# Editing an antibody against a TusC homolog

The target is the protein TusC homolog from Aliivibrio fischeri.

Target sequence: MNRLGFVFQSAPHSTSKGREGLDAILAASAYSEDIQIFFIGDGVLQLLKNQEPEKILSRDYISGFKMLELYDLEEIFVCQNAMGNRGIKEEYLLIDVDSISNKDINEKLSQCDQIMVF

Starting antibody Fv, numbered sequentially along each chain: VH: EVQLVESGGGLVQPGRSLRLSCTASGFKKKHDDFSWVRQAPGKGLEWVAEIILLKKYIHTEYAESVKGRFTISRDDSKSIVYLQMNSLRTEDTALYYCTRLTLKAVSEFSQWSWFMDVWGKGTTVTVSS VL: DIQMTQSPSSVSASVGDRVTITCRASQSISNYLNWYQQKPGKAPKLLIYAADILESGVPSRFSGSGSGTDFTLTISSLQPEDFASYFCQQVYDLSITFGGGTKVEME

Backbone model:
Amino acid sequence: MNRLGFVFQSAPHSTSKGREGLDAILAASAYSEDIQIFFIGDGVLQLLKNQEPEKILSRDYISGFKMLELYDLEEIFVCQNAMGNRGIKEEYLLIDVDSISNKDINEKLSQCDQIMVF
Amino acid sequence: EVQLVESGGGLVQPGRSLRLSCTASGFKKKHDDFSWVRQAPGKGLEWVAEIILLKKYIHTEYAESVKGRFTISRDDSKSIVYLQMNSLRTEDTALYYCTRLTLKAVSEFSQWSWFMDVWGKGTTVTVSS
Amino acid sequence: DIQMTQSPSSVSASVGDRVTITCRASQSISNYLNWYQQKPGKAPKLLIYAADILESGVPSRFSGSGSGTDFTLTISSLQPEDFASYFCQQVYDLSITFGGGTKVEME
Repeated sequence: MNRLGFVFQSAPHSTSKGREGLDAILAASAYSEDIQIFFIGDGVLQLLKNQEPEKILSRDYISGFKMLELYDLEEIFVCQNAMGNRGIKEEYLLIDVDSISNKDINEKLSQCDQIMVF
Repeated sequence: EVQLVESGGGLVQPGRSLRLSCTASGFKKKHDDFSWVRQAPGKGLEWVAEIILLKKYIHTEYAESVKGRFTISRDDSKSIVYLQMNSLRTEDTALYYCTRLTLKAVSEFSQWSWFMDVWGKGTTVTVSS
Repeated sequence: DIQMTQSPSSVSASVGDRVTITCRASQSISNYLNWYQQKPGKAPKLLIYAADILESGVPSRFSGSGSGTDFTLTISSLQPEDFASYFCQQVYDLSITFGGGTKVEME
């Protein structure tokens, strides 16, 4: 089993890392059916519905999340502490996620054969 | 057998409102997305609005020329897409098309592309005093 | 909004001619460019997406090329059914825009 972990920890719109991560996930989906996606720290901000910063929001950003649904990528996890510290509720998010503890995130990451960080 | 049928067009005075409907039939895939495109008499095509469905969020976007005046919405139980047009102006006069907005993976580029692959026949909106 | 400048606005051609239509974007749009055909009184029909991929059922005499800001639609040998208007469309930005159109008409 080749389990791939993709970790997003950067705030949206300040770098191209969010897009690079989504592109990597979609490319990897052609070769692996066991993909886990993690949003930690400021990375949880990438999932918010009401992102309206000028010049940062693009069609590719929405397209990436639409493609995750089309590819049936359902193992998407967010850090509970990151959500709580920022006052973010799951209903504010663009996609369905599992909100899990830091302990559970570390446990899942330890089971990945490869981890990529964005 | 995939079809889009627009209705609700007509003659209206400036400043008034009109609601267009787009009835979708033959669509069996979840997560279908839609847009409205208009064509003024003798003119080219102008994108008006889109509605993209995510599991927990309905994303809408509007052309700058209609933002704040037009609202796109959907009722999936009836397979209908709406365009609510408020504060109509003479420059809104056009044939209005409903389209399916499709996202497809492009294997040659490890990317994706959006396009409009199903179009209705359109409904005419005339805004005149 | 990304401006799409399409040229020429019209071209007179004969059956068998090679026809070239260009589309220029005001900024790079990578390969997020589509081409549509519209016959009089009809809705547009998708011809090409992602700059150079033919939609199913589109004849091989149609081809697209380009990347970045400059794009070309080519009809290698014009047929009677190809007299129509042609529109490019960018789908890079949140706001979708079309080119102004090119009418291909009989000489």

All structures and outcomes here are computed predictions, untested by experiment.

## Heavy W112H

Heavy W112, in CDR-H3, contacts target R19, L26, S63, G64 and M67 and hydrogen-bonds to D60. With histidine, predicted affinity is about the same. The smaller ring keeps only target S63 and M67, but heavy F109 now reaches target A30 and Y31, which may compensate.

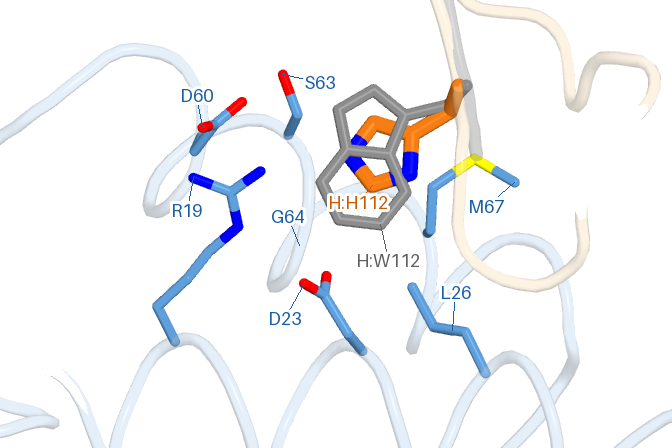
Heavy W112H near target S63 and M67, with the old side chain gray, the new one orange and target residues blue. In every panel, a dashed line is a polar contact in that particular model; the text goes by what most predictions agree on, which may be fewer bonds.

## Heavy K56N and light V91T/Y92S

Heavy K56, in CDR-H2, touches target K49, E90, I95 and D96, while both light residues, in CDR-L3, graze target R59. The variant scores level with the start. Asparagine keeps the backbone hydrogen bond to target K49 and bonds to I95 and D96, plausibly replacing the lost E90 bond.

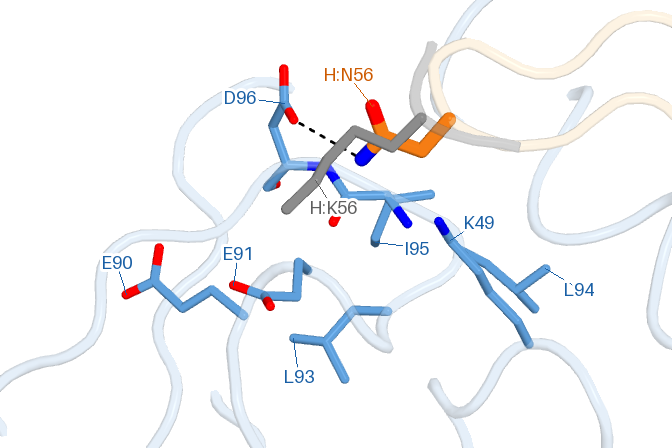
Heavy K56N near target K49, I95 and D96.

## Heavy K55S

Heavy K55 rests against target D96. Serine is expected to enhance affinity, and this becomes the best design so far. Its hydroxyl bonds to the backbone of target D96, and heavy K56 gains contact with target L93 and L94. The short side chain probably lets the two loops settle together.

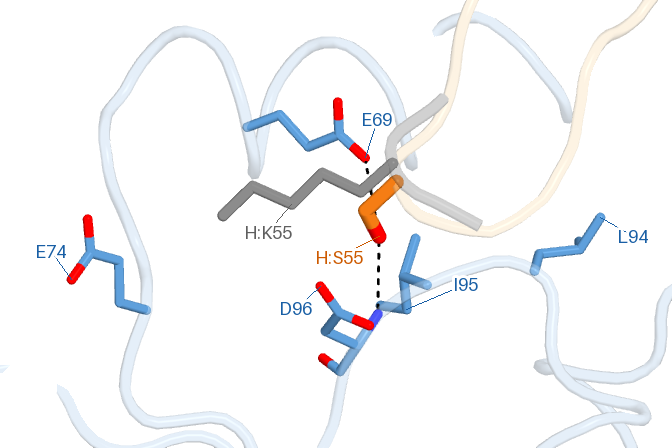
Heavy K55S near target I95 and D96.

## Heavy K29R/H31Q/W112Y

In CDR-H1, heavy K29 has no lasting contact and the heavy H31 backbone bonds to target K66. Heavy W112 lies against the target helices. Predicted affinity holds steady. Glutamine adds target E69 and L70, while tyrosine trades the bond to target D60 for one to D23 and loses R19 and G64, so the changes may cancel.

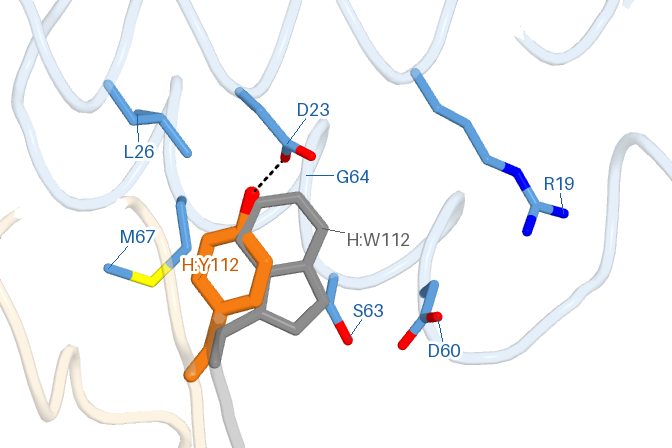
Heavy W112Y near target D23, L26 and D60.

## Heavy L53W/K56I and light V91Y

The heavy L53 backbone bonds to target K66, the heavy K56 backbone to target K49 and L94, and light V91 skims target R59. This variant is expected to be a weaker binder. Tryptophan adds target E69 and tyrosine a backbone bond to R59, but isoleucine retains only I95. Its lost hydrogen bonds are a likely cause, though the edit is not isolated.

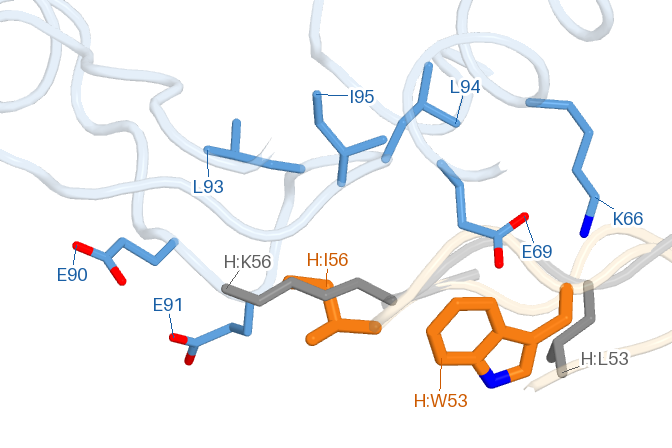
Heavy L53W/K56I near target K66, E69 and I95.

## Heavy S110R

Heavy S110 touches target D23 and bonds through its backbone to R19. Arginine brings no appreciable predicted change. It exchanges both contacts for target A27, suggesting that neither is essential.

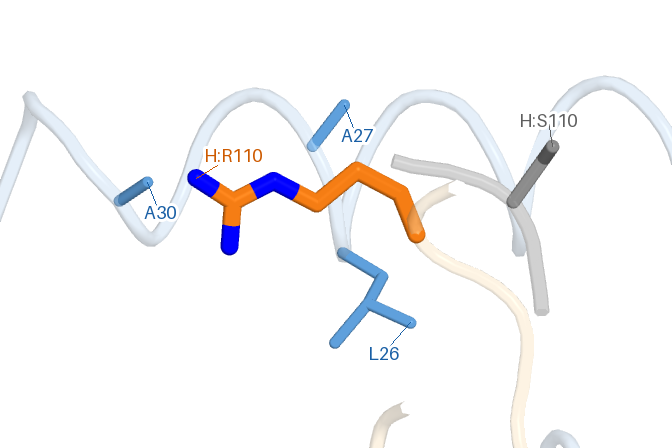
Heavy S110R near target A27, with the old binder laid onto the new pose.

## Heavy L53K/K56R/A105F and light I53S

Heavy L53 meets target K66, heavy K56 lies along target L93 to D96, and heavy A105 touches target Y71. Light I53 has no stable partner. Predicted affinity is higher, and all four edits carry forward. Arginine keeps the backbone bonds and forms salt bridges with target E90 and D96, while phenylalanine adds M67. Charge pairing and hydrophobic burial may both contribute.

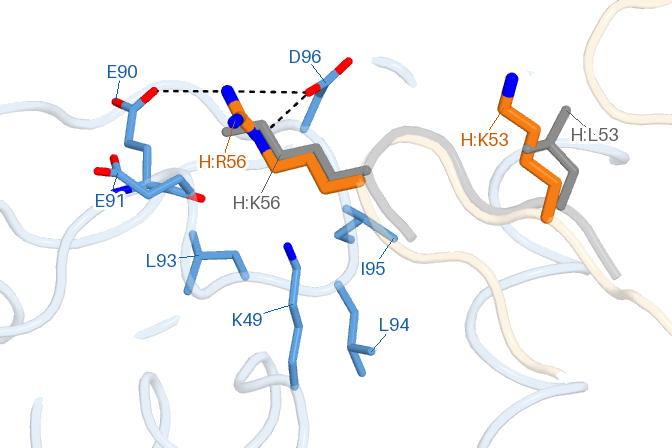
Heavy L53K/K56R near target E90, L94 and D96.

## Heavy L103Y

Heavy L103 sits against target S63, K66, M67 and L70. Tyrosine is expected to reduce affinity. It loses target M67, and although heavy K29 gains a salt bridge to target D72, the larger, more polar ring probably fits this helix less well than leucine.

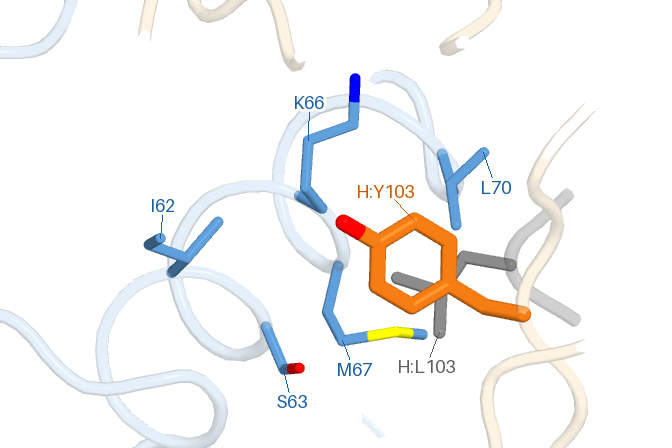
Heavy L103Y near target M67 and L70.

## Heavy R56K/F105L/S110K and light V91T

Heavy R56 pairs with target E90 and D96, heavy F105 covers target M67 and Y71, heavy S110 meets target D23, and light V91 brushes target R59. The score is comparable to that of the best design so far. Heavy K56 preserves the backbone bonds and the bridge to target D96, and leucine keeps phenylalanine's partners, so these conservative replacements appear adequate.

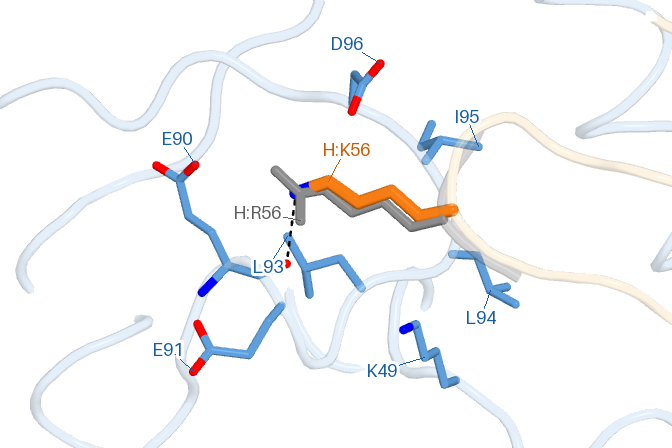
Heavy R56K near target E90 and D96.

## Heavy K29I/S55R/R56N/W112L

Heavy S55 and R56 hold the target loop around D96, heavy W112 touches target R19, D60 and S63, and heavy K29 has no steady partner. The predicted loss is large. Heavy R55 turns toward target L68, E69 and L73, asparagine lacks the salt bridges, and heavy F105 loses its contacts. Asparagine was tolerated earlier, so the combination may be responsible.

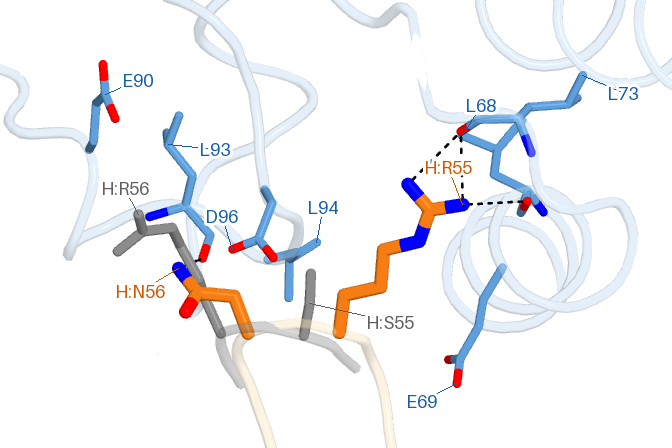
Heavy S55R/R56N near target E69, L94 and D96.

## Heavy S55K/R56P/F105L

Heavy S55 bonds to target D96, heavy R56 to target K49 and L94, and heavy F105 leans on target M67 and Y71. Predicted affinity is far lower. Lysine gains a salt bridge to target D96, but proline touches only I95 and leucine makes only faint contact. Proline lacks a backbone NH to donate, making it a plausible culprit.

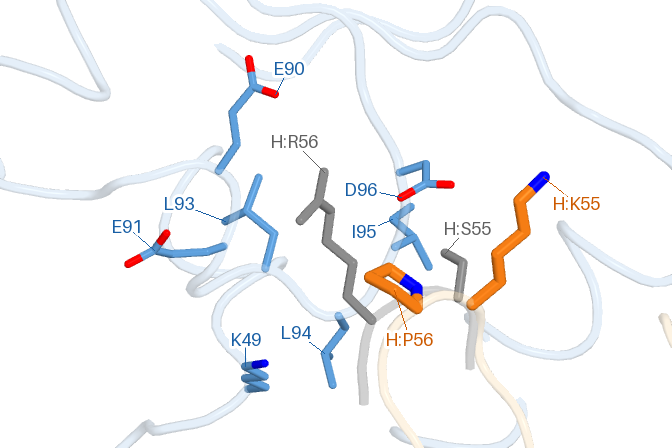
Heavy S55K/R56P near target L94, I95 and D96.

## Heavy L54A/R56V/F105V

Heavy L54 nestles against target F65, K66 and L94, heavy R56 bridges target E90 and D96, and heavy F105 contacts target M67 and Y71. The variant is far inferior by the score. Heavy A54 and V56 scarcely reach the target, and heavy V105 keeps only target M67. Shrinking all three probably removes too much packing and polar bonding.

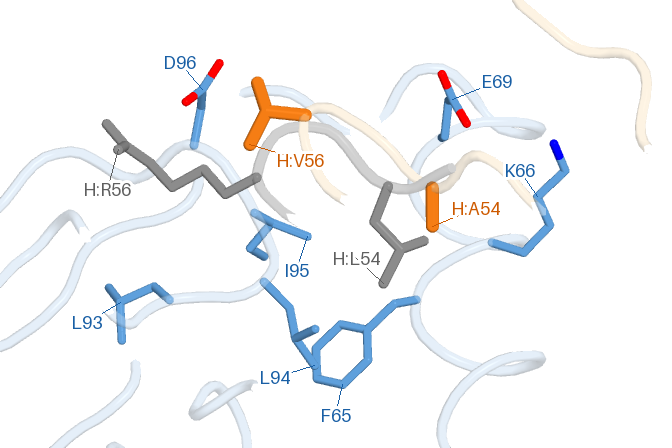
Heavy L54A/R56V near target F65, L94 and D96.

## Heavy R56P

Heavy R56, with its backbone bonds to target K49 and L94 and its salt bridges, now changes alone. The result is expected to be a much weaker binder. Proline merely touches target D96, and heavy S55 loses its hold there too. This edit suffices for a large predicted loss, probably by disrupting the pairing between the loops.

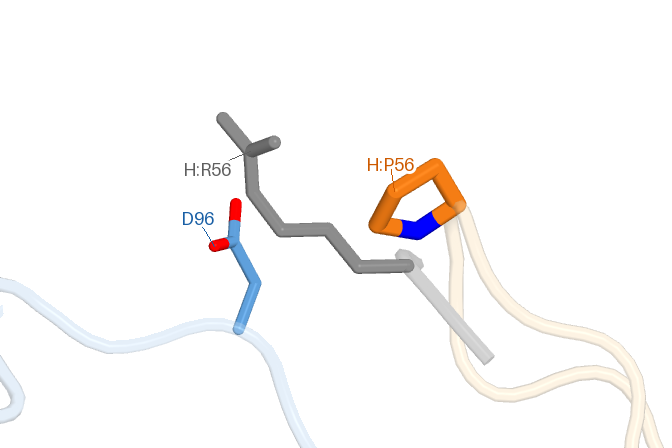
Heavy R56P near target D96, with the old binder laid onto the new pose.

## Heavy E108S and light Y92S

Heavy E108 only grazes target A27, as light Y92 does target R59. Predicted affinity is essentially unchanged. Neither serine gains a contact, consistent with peripheral positions. Heavy F105 loses target M67 and Y71, so those contacts may be dispensable.

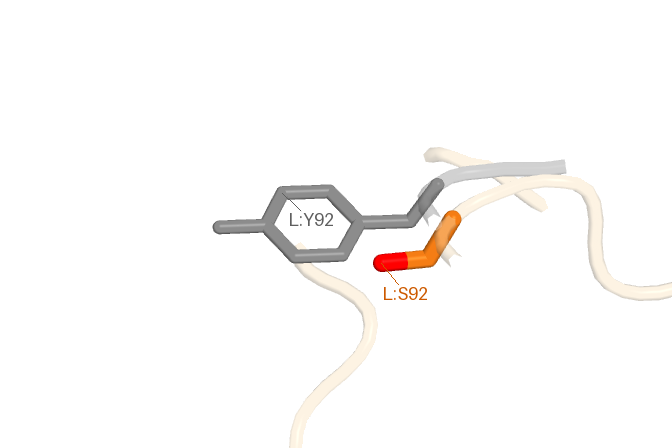
Light Y92S, with no target residue close enough to be drawn.

## Heavy R56Y/E108L/W112N and light L94Y

Heavy R56 grips the target loop, heavy E108 skims target A27, heavy W112 meets target R19, D60 and S63, and light L94 touches target S58 and R59. The variant roughly ties the best design so far by the score. Heavy Y56 keeps the backbone bonds without salt bridges, while asparagine makes little contact. New contacts from heavy L108 to target D23 and light Y94 to target E54 may compensate.

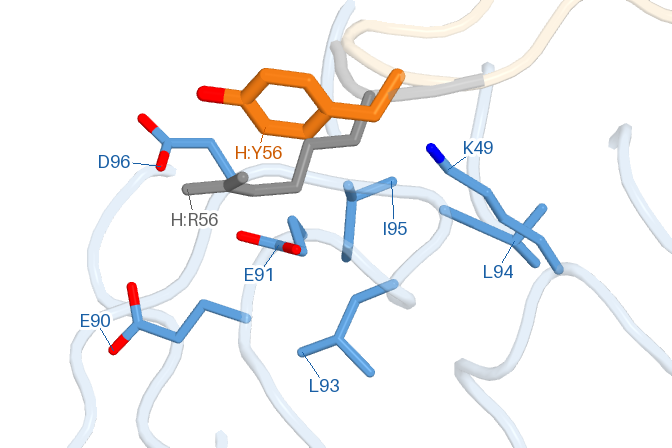
Heavy R56Y near target K49, L94 and D96.

## Heavy S110D

Heavy S110 lies against target D23. Aspartate leaves predicted affinity much as it was. It keeps that contact despite bringing like charges together, which suggests a permissive position.

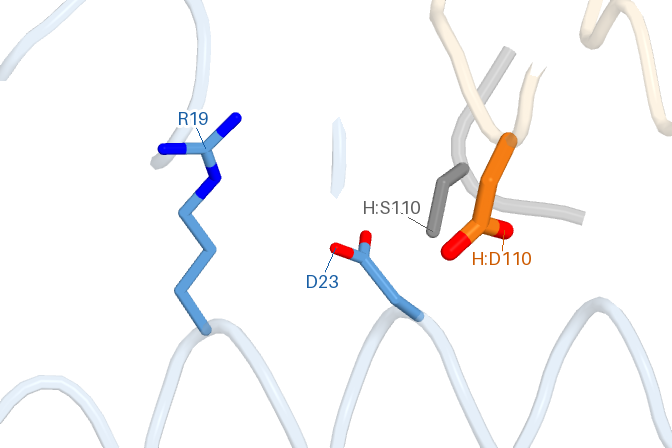
Heavy S110D near target R19 and D23.

## Light D93G/L94S

Both light residues bond through their backbones to target R59, and light L94 also touches target S58. The pair gives a predicted gain and is carried forward. The backbone bonds survive, while heavy I52, L54 and Y57 gain target R59, I62 and L57, respectively. Smaller side chains in CDR-L3 may let CDR-H2 sit closer.

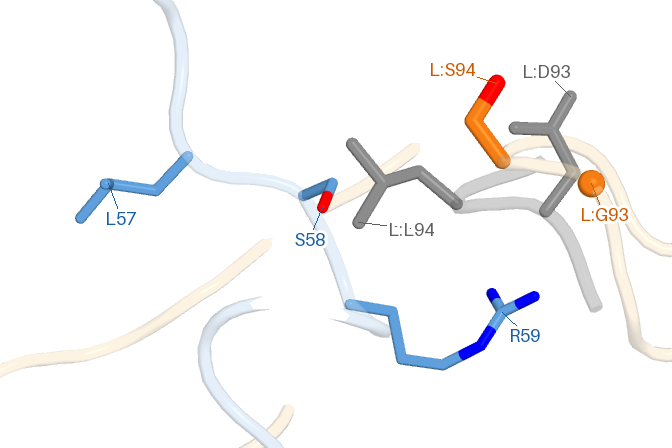
Light D93G/L94S near target S58 and R59.

## Heavy S110P/W112Y and light V91T

Heavy S110 now hardly reaches target D23, heavy W112 spans target R19, L22, L26, S63, G64 and M67, and the light V91 backbone bonds to target R59. The variant is superior by the score, and its edits are kept. Tyrosine retains most of the packing and hydrogen-bonds to target R19 and D23, threonine keeps the backbone bond, and proline makes little contact. Heavy W112Y and light V91T each appeared in neutral variants, so context probably matters. Proline may stiffen the loop, but no single edit can be credited.

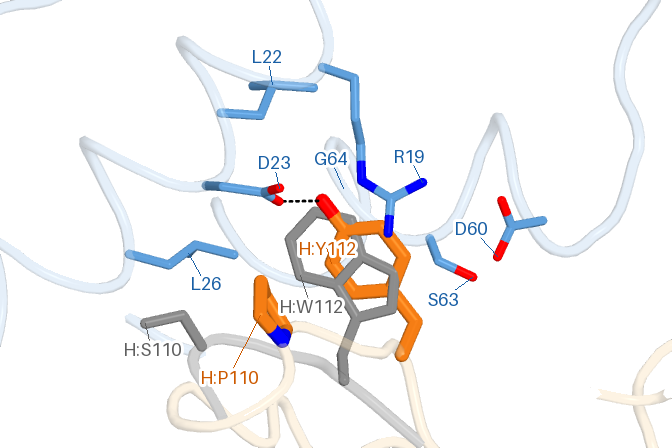
Heavy S110P/W112Y near target R19, D23 and L26.

## The final design and what the target wants

The best design overall combines heavy L53K/K55S/K56R/A105F/S110P/W112Y with light I53S/V91T/D93G/L94S. Its interface is confidently modelled, and its predicted affinity is far higher than that of the start.

Final sequence: VH: EVQLVESGGGLVQPGRSLRLSCTASGFKKKHDDFSWVRQAPGKGLEWVAEIIKLSRYIHTEYAESVKGRFTISRDDSKSIVYLQMNSLRTEDTALYYCTRLTLKFVSEFPQYSWFMDVWGKGTTVTVSS VL: DIQMTQSPSSVSASVGDRVTITCRASQSISNYLNWYQQKPGKAPKLLIYAADSLESGVPSRFSGSGSGTDFTLTISSLQPEDFASYFCQQTYGSSITFGGGTKVEME

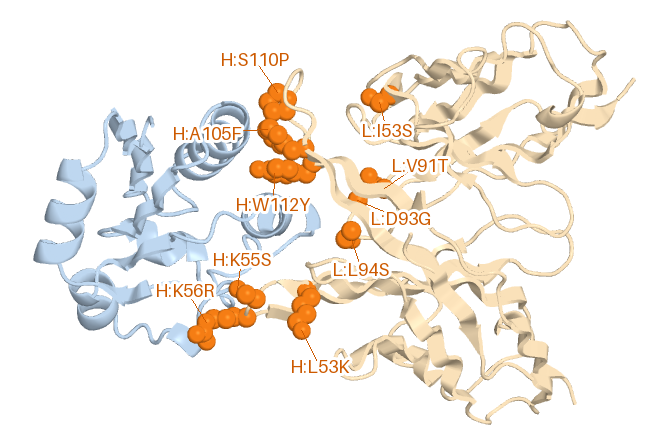
The final complex, with the target pale blue, the binder pale orange and side chains that differ from the start as orange spheres.

The predictions favor a CDR-H2 that pairs closely with the target loop from L93 to D96. Small, polar serine suits heavy 55. Heavy 56 does best with its backbone bonded to target K49 and L94, and arginine adds salt bridges to E90 and D96, although lysine, asparagine and tyrosine are tolerated in some combinations. Proline there is strongly disfavored, and the beta-branched valine and isoleucine appear only in variants with predicted losses.

Along the target helices, the favored design has leucine at heavy 54 and 103, a hydrophobic residue at heavy 105, and an aromatic ring able to hydrogen-bond at heavy 112, though that position accepts alternatives. The predictions argue against tyrosine at heavy 103, while heavy 108 and 110 tolerate varied chemistry.

Around target R59, they favor small residues at light 93 and 94 that preserve the backbone bonds of CDR-L3. The acidic heavy E50 and D33 pair with target R59 and K66 in both the starting and final models, though no variant tests them.